# Recognition of a Virgibacillus iron-sulfur cluster biosynthesis protein by a helical minibinder

The target is an iron-sulfur cluster biosynthesis family protein from Virgibacillus, possibly a single domain of it.

Target sequence: MKLAITESALERLQAVGANRYANLLLWYDIEGCGCGVNGVNRILFTNDMKDTYKKVDNNSDFCVWVPEQQMIFFAEEMTLERRGGLLRLKSASEMLNAFISPQSLLDFPEQIKS

Starting binder, 66 residues: NSREELIELIKIYIRLTLEQKRNNKIDGKKFNKYSKIMMELADKLGLSDEEFDRILQEVAEELAAQ

The site combines strand residues, including V40, R83, L86 and R88, with loops that carry N38, G39, G84, G85, A98 and F99. The target's F99 lies against side chains from all three binder helices, while its R83 and R88 form salt bridges with binder aspartates.

All structures and binding changes here are computed by a predictive model, and none is measured. Each step makes substitutions in the parent, the best binder so far, and is judged against it.

## 1. Positions across the three helices

Bearing K21->L, K36->E, A42->H and F52->L, the binder is predicted to bind far less strongly. In the parent, K21 rests on the target's F99, K36 hydrogen-bonds to the backbone of its M95, the A42 backbone accepts a hydrogen bond from its R83, and F52 lies against its R83 and L86. The variant cannot be placed reliably, so its contacts are unknown. Charge reversal at 36 or added bulk at 42 could contribute, but neither is tested alone. The parent stays.

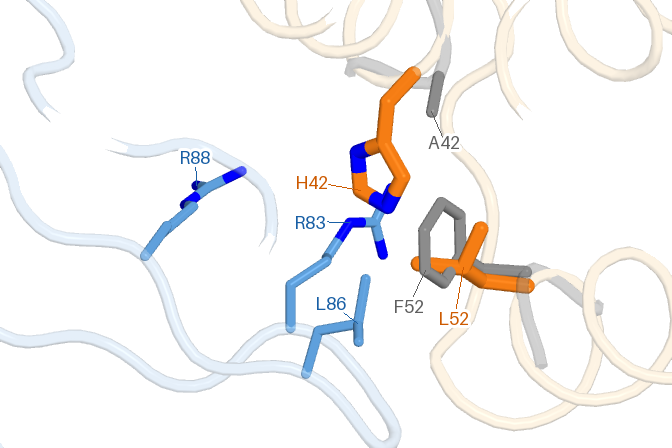
F52->L and A42->H, overlaid on the parent's pose near target R83, L86 and R88, with old side chains gray, new ones orange and target residues blue. Throughout, dashed lines are the polar contacts of just the one model drawn; the text follows the consensus of the predictions, so the two can differ.

## 2. The middle of helix 3

F52->L alone is favorable for predicted binding. The smaller leucine keeps the contact with target R83 but no longer reaches L86. Elsewhere, binder K25 gains contact with target E31, and binder A42 loses its hydrogen bond to R83. These shifts do not clearly explain the gain, though leucine may fit beside the arginine more easily than a rigid ring does. The result suggests that the loss in step 1 involves its other substitutions. This variant becomes the parent.

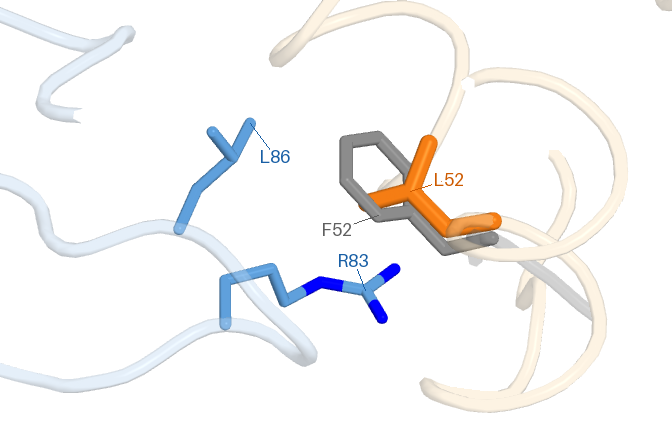
F52->L beside target R83 and L86.

## 3. Helices 2 and 3

With N32->H, E40->K, L52->I and Q57->A in place, predicted binding falls sharply. H32 preserves the hydrogen bond to the target's G39 backbone and adds packing on its V40, and I52 still meets its R83. Binder positions 40 and 57 have no stable contact before or after. The contact between binder K25 and target E31 disappears, but that is little to account for so large a drop. An interface can look nearly intact and still fare much worse. The parent is kept.

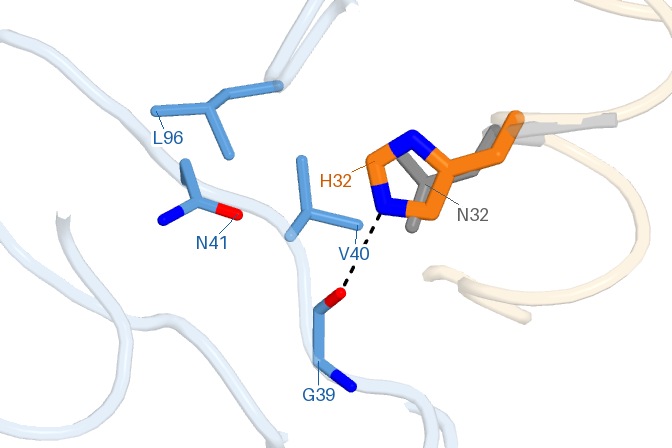
N32->H near target G39, V40, N41 and L96.

## 4. Three leucines

Under L18->Y, L47->V and L52->S, modelled binding goes down steeply. The parent's L18 packs against target F99, while its L47, in the loop before helix 3, offers a backbone hydrogen bond to target R83 and its L52 flanks the same arginine. No dependable complex emerges for the variant. Tyrosine may crowd F99, and serine gives up most of the nonpolar surface at 52. None of the three is retained.

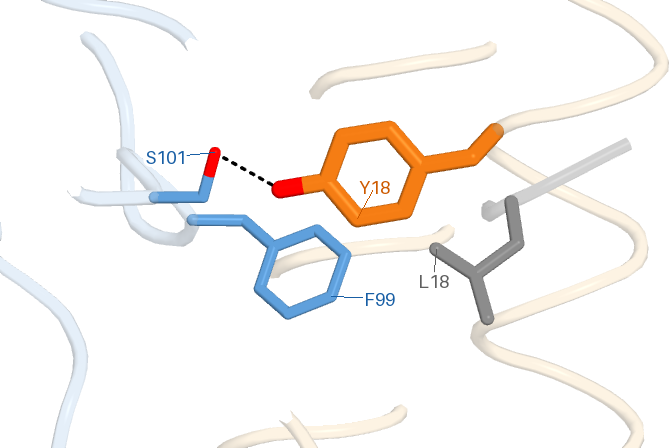
L18->Y near target F99 and S101.

## 5. Helix 2 and the loop before it

Consider I26->Y, G28->T and M38->I. Together they are predicted to hurt binding badly. In the parent, I26 grazes target D29, E31 and V40, G28 grazes target N38 and V40, and M38 lies on target F99. The variant's position is uncertain. Isoleucine branches close to the backbone and may be unable to follow methionine's flexible path to the ring, although the other substitutions could matter as much. The parent is unchanged.

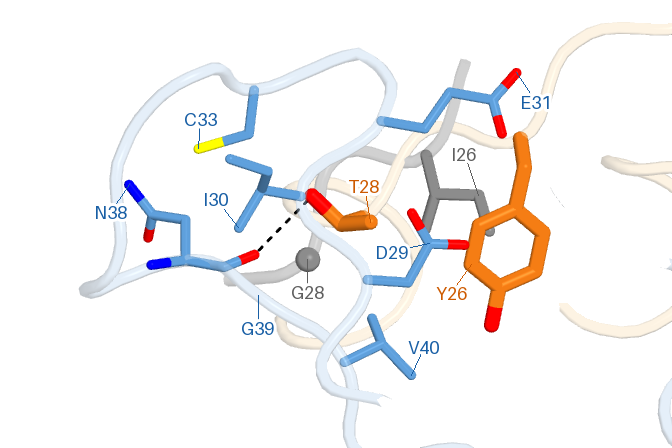
G28->T and I26->Y near target D29, E31, N38, G39 and V40.

## 6. Four nonpolar positions

Carrying L18->A, I26->Y, A42->V and L56->K, the binder is expected to bind much more weakly. The parent's L18 and L56 both pack on target F99, and L56 also covers target L86. Binder I26 and A42 make only glancing contacts. No reliable arrangement is found, plausibly because shortening one leucine and replacing the other with a charge spoils the hydrophobic pocket for F99. The parent stands.

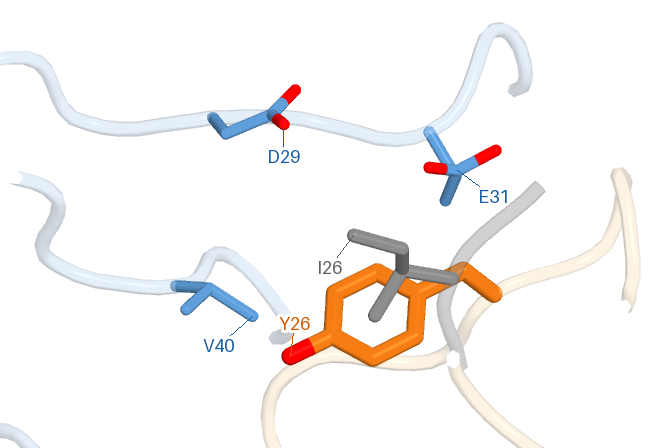
I26->Y, overlaid on the parent's pose near target D29, E31 and V40.

## 7. The first loop and a methionine

The set K25->R, I26->R and M39->Y is strongly unfavorable for predicted binding. The parent's K25 touches target E31, with I26 lying lightly alongside, and its M39 fits against target R83, R88 and A98. Arginines might seem suited to the target's acidic D29 and E31, but no trustworthy complex forms to show such pairing. A rigid tyrosine may also fit poorly where methionine bends among its neighbors. The set is discarded.

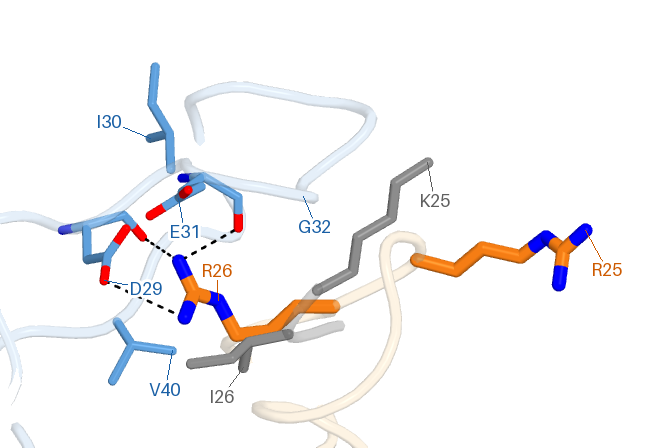
I26->R and K25->R near target D29, I30, E31, G32 and V40.

## 8. Helices 1 and 2

With T17->I, G28->P and E40->A in place, predicted binding rises. I17 packs on target F99 as threonine did, now with a wholly nonpolar side chain. Where glycine only brushed the surface, P28 packs against target E31, N38, G39 and V40. Proline is readily accommodated at the start of a helix and may also stiffen it. Binder position 40 remains without a stable contact.

The gain comes despite the loss of contacts from binder K25, K29 and S35 to target E31, N38 and F99, respectively. No substitution can be credited individually, and all three pass into the new parent.

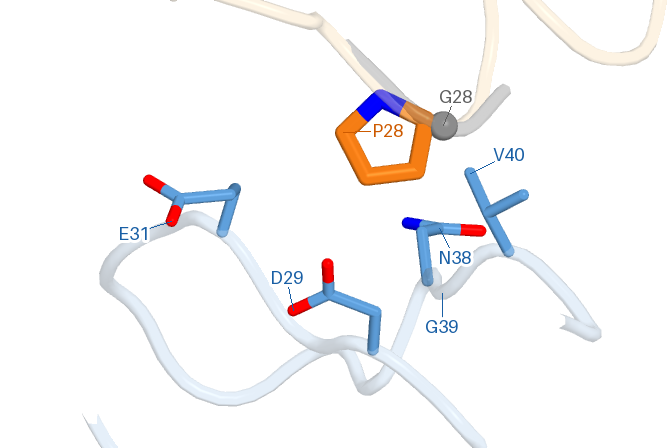
G28->P against target D29, E31, N38, G39 and V40.

## 9. One position in each helix

Modelled binding drops a long way with I17->A, S35->N and D53->G. In the parent, I17 meets target F99, S35 sits against target A98, and D53 packs on target G84 while hydrogen-bonding to the G85 backbone. The variant has no well-defined placement. Alanine offers less cover for the ring, asparagine needs more room than serine, and glycine removes a side chain while tending to loosen a helix. The parent remains.

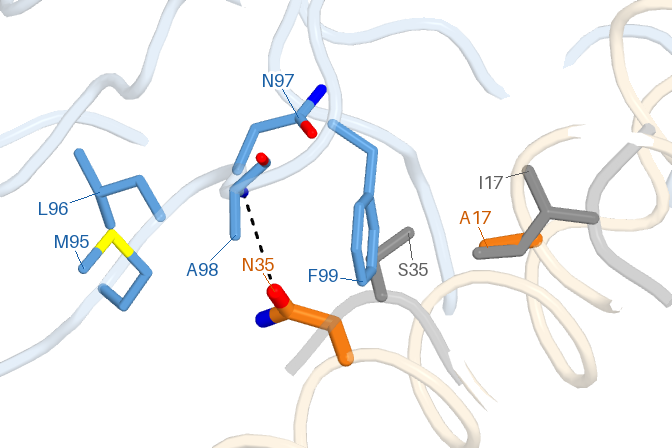
S35->N and I17->A near target M95, L96, N97, A98 and F99.

## 10. Helix 2 and the start of helix 3

Take next S35->F, M38->I, D43->W and D49->L. They are predicted to damage binding severely. The parent's D43 forms salt bridges with target R83 and R88, and its D49 pairs with R83 and hydrogen-bonds to the target's G84 backbone. Binder S35 and M38 contact target A98 and F99. The model cannot settle on a complex. Removing both carboxylates, which would deprive the arginines of their partners, is a likely contributor. Nothing is carried forward.

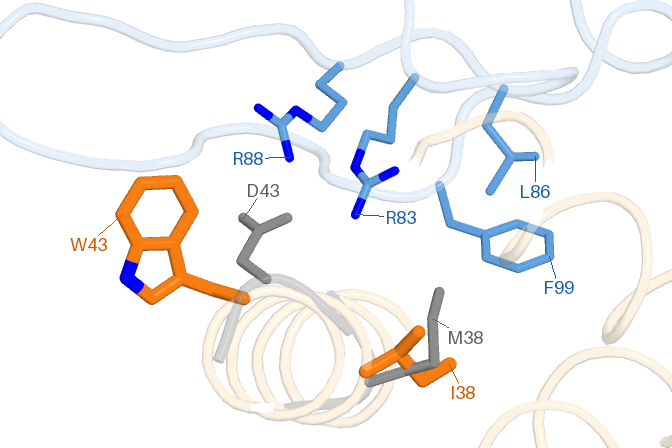
D43->W and M38->I, overlaid on the parent's pose near target R83, L86, R88 and F99.

## 11. Helix 1 and the end of helix 2

Bearing I14->A, R15->Y, K21->E and A42->V, the binder is predicted to bind more strongly. The parent's K21 only skims target F99, S101 and S104, whereas E21 hydrogen-bonds to target S101 and makes a backbone-mediated hydrogen bond with target Q103. A carboxylate is a good acceptor for this polar edge, making E21 the most plausible contributor, though it is not isolated. Binder positions 14 and 15 have no steady contacts, and V42 touches target R83 as lightly as alanine did. A42->V also appeared in step 6, so it evidently does not decide an outcome by itself. All four enter the new parent.

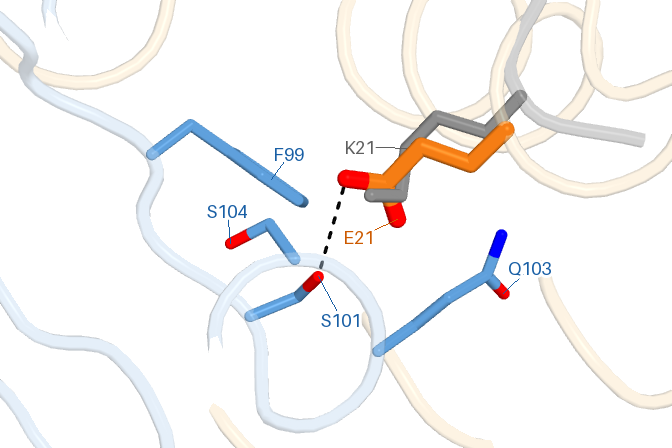
K21->E near target F99, S101, Q103 and S104.

## 12. Two neighbors in helix 2 and an aspartate

The combination S35->V, M38->F and D53->N is highly unfavorable for computed binding. Some packing grows: V35 adds target F99 to its A98 contact, F38 adds target L86 to F99, and binder A14 now reaches F99. However, N53 loses the aspartate's packing on target G84 and its hydrogen bond to G85. The binder also loses the bond from E21 to target Q103, the packing of F31 on target F99, and that of M39 on target R88. Extra bulk around F99 may shift the binder away from contacts on either side. The parent is retained.

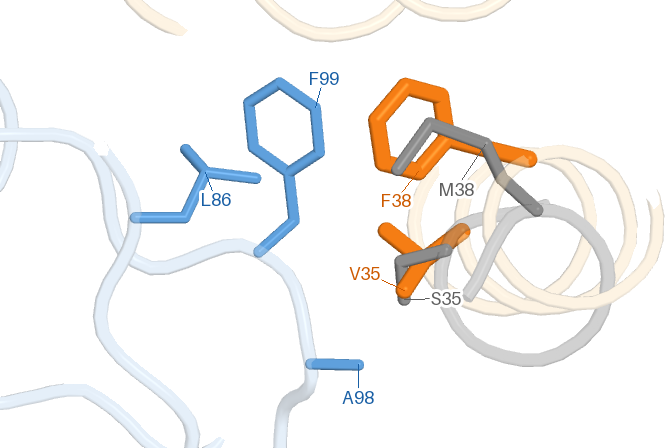
S35->V and M38->F near target L86, A98 and F99.

## 13. Around the second loop

With M38->I, D43->I, L47->E and L52->R in place, predicted binding falls heavily. In the parent, M38 packs on target F99, and D43, L47 and L52 all engage target R83. The variant's contacts cannot be assigned reliably. Isoleucine at 43 cannot form salt bridges, and arginine at 52 would put a positive charge next to R83. The parent stays.

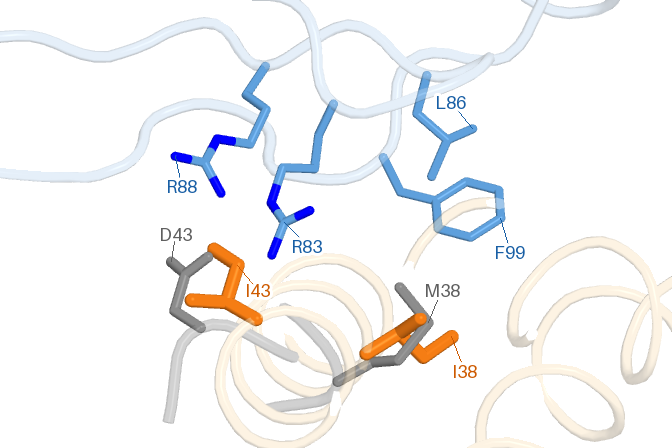
M38->I and D43->I, overlaid on the parent's pose near target R83, L86, R88 and F99.

## 14. A lysine in helix 2

With K44->A, modelled binding stays about where it was. Neither lysine nor alanine makes a steady target contact, even though the neighboring binder D43 forms salt bridges. Adjacent residues in a helix point in different directions and can have very different roles. The parent keeps K44.

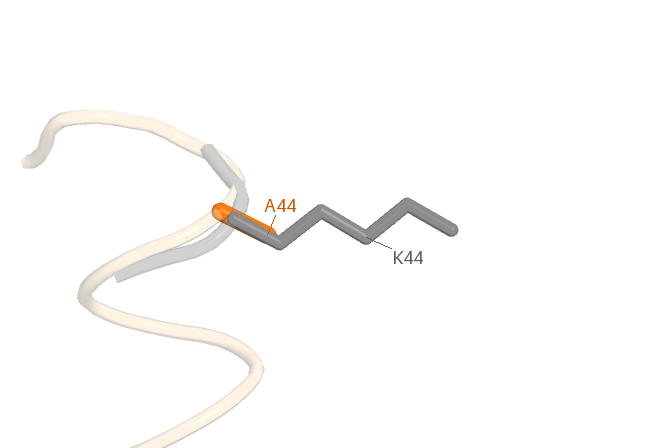
K44->A, with no target residue close enough to draw.

## 15. Both loops and helix 2

Consider D27->K, D43->W and L47->Y. They are predicted to weaken binding greatly. The parent's D27 has no stable target contact, while D43 pairs with target R83 and R88 and the L47 backbone bonds to R83. The variant finds no convincing position. As in steps 10 and 13, a large loss accompanies replacement of D43, always alongside other changes. The parent is unchanged.

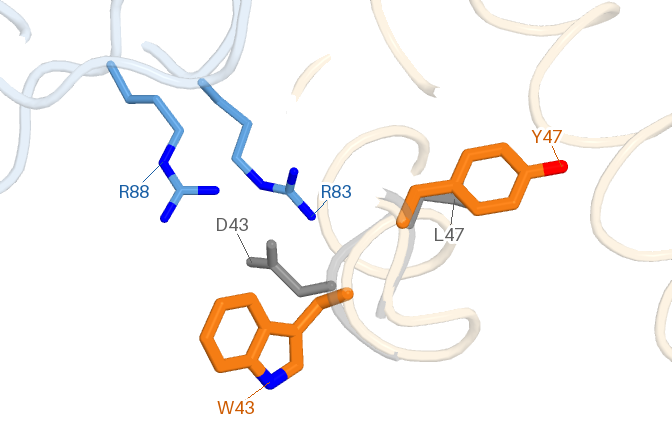
D43->W and L47->Y, overlaid on the parent's pose near target R83 and R88.

## 16. A lysine in helix 1

Bearing K11->R, the binder is predicted to bind with essentially unchanged strength. The substitution conserves charge, and neither side chain steadily touches the target. The parent keeps K11.

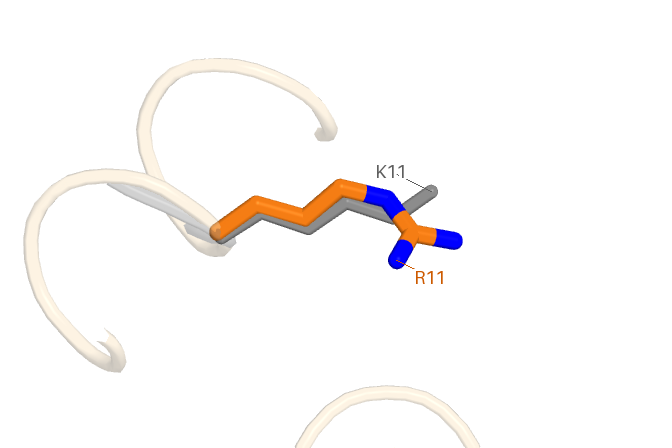
K11->R, with no target residue near enough to show.

## What the target asks of a binder

The best design is that of step 11, with a confidently modelled interface and predicted binding far better than the start. It carries I14->A, R15->Y, T17->I, K21->E, G28->P, E40->A, A42->V and F52->L.

Final binder: NSREELIELIKIYAYLILEQERNNKIDPKKFNKYSKIMMALVDKLGLSDEELDRILQEVAEELAAQ

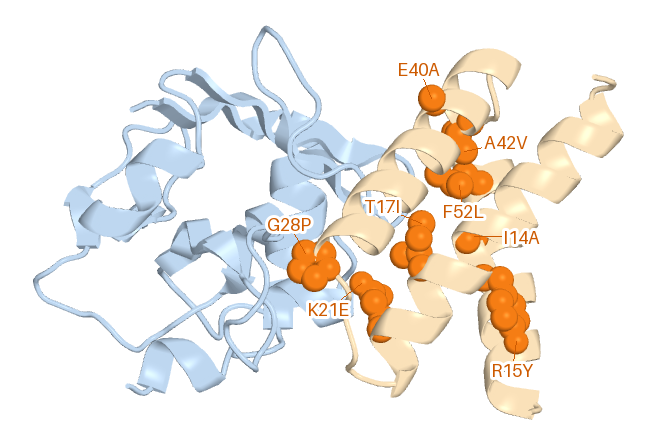
The final complex, with the target pale blue, the binder pale orange and side chains that differ from the start as orange spheres.

The predictions favor a close-fitting nonpolar pocket for target F99, built from binder I17, L18, F31, M38 and L56, with a small S35 against target A98. Around target R83 and R88, they favor acidic binder residues at 43 and 49, a flexible M39, the backbone hydrogen bond from L47, and leucine over phenylalanine at 52.

At the edges, the favored design uses proline at 28 against target N38, G39 and V40, and polar side chains for hydrogen bonding: binder E21 to target S101, N32 to target G39, and D53 to target G85.

The predictions disfavor variants that remove the interface aspartates, shrink, enlarge or charge the residues around F99, or put a positive charge beside R83. These cautions are inferences from grouped substitutions, since only F52->L improves predicted binding when tested alone.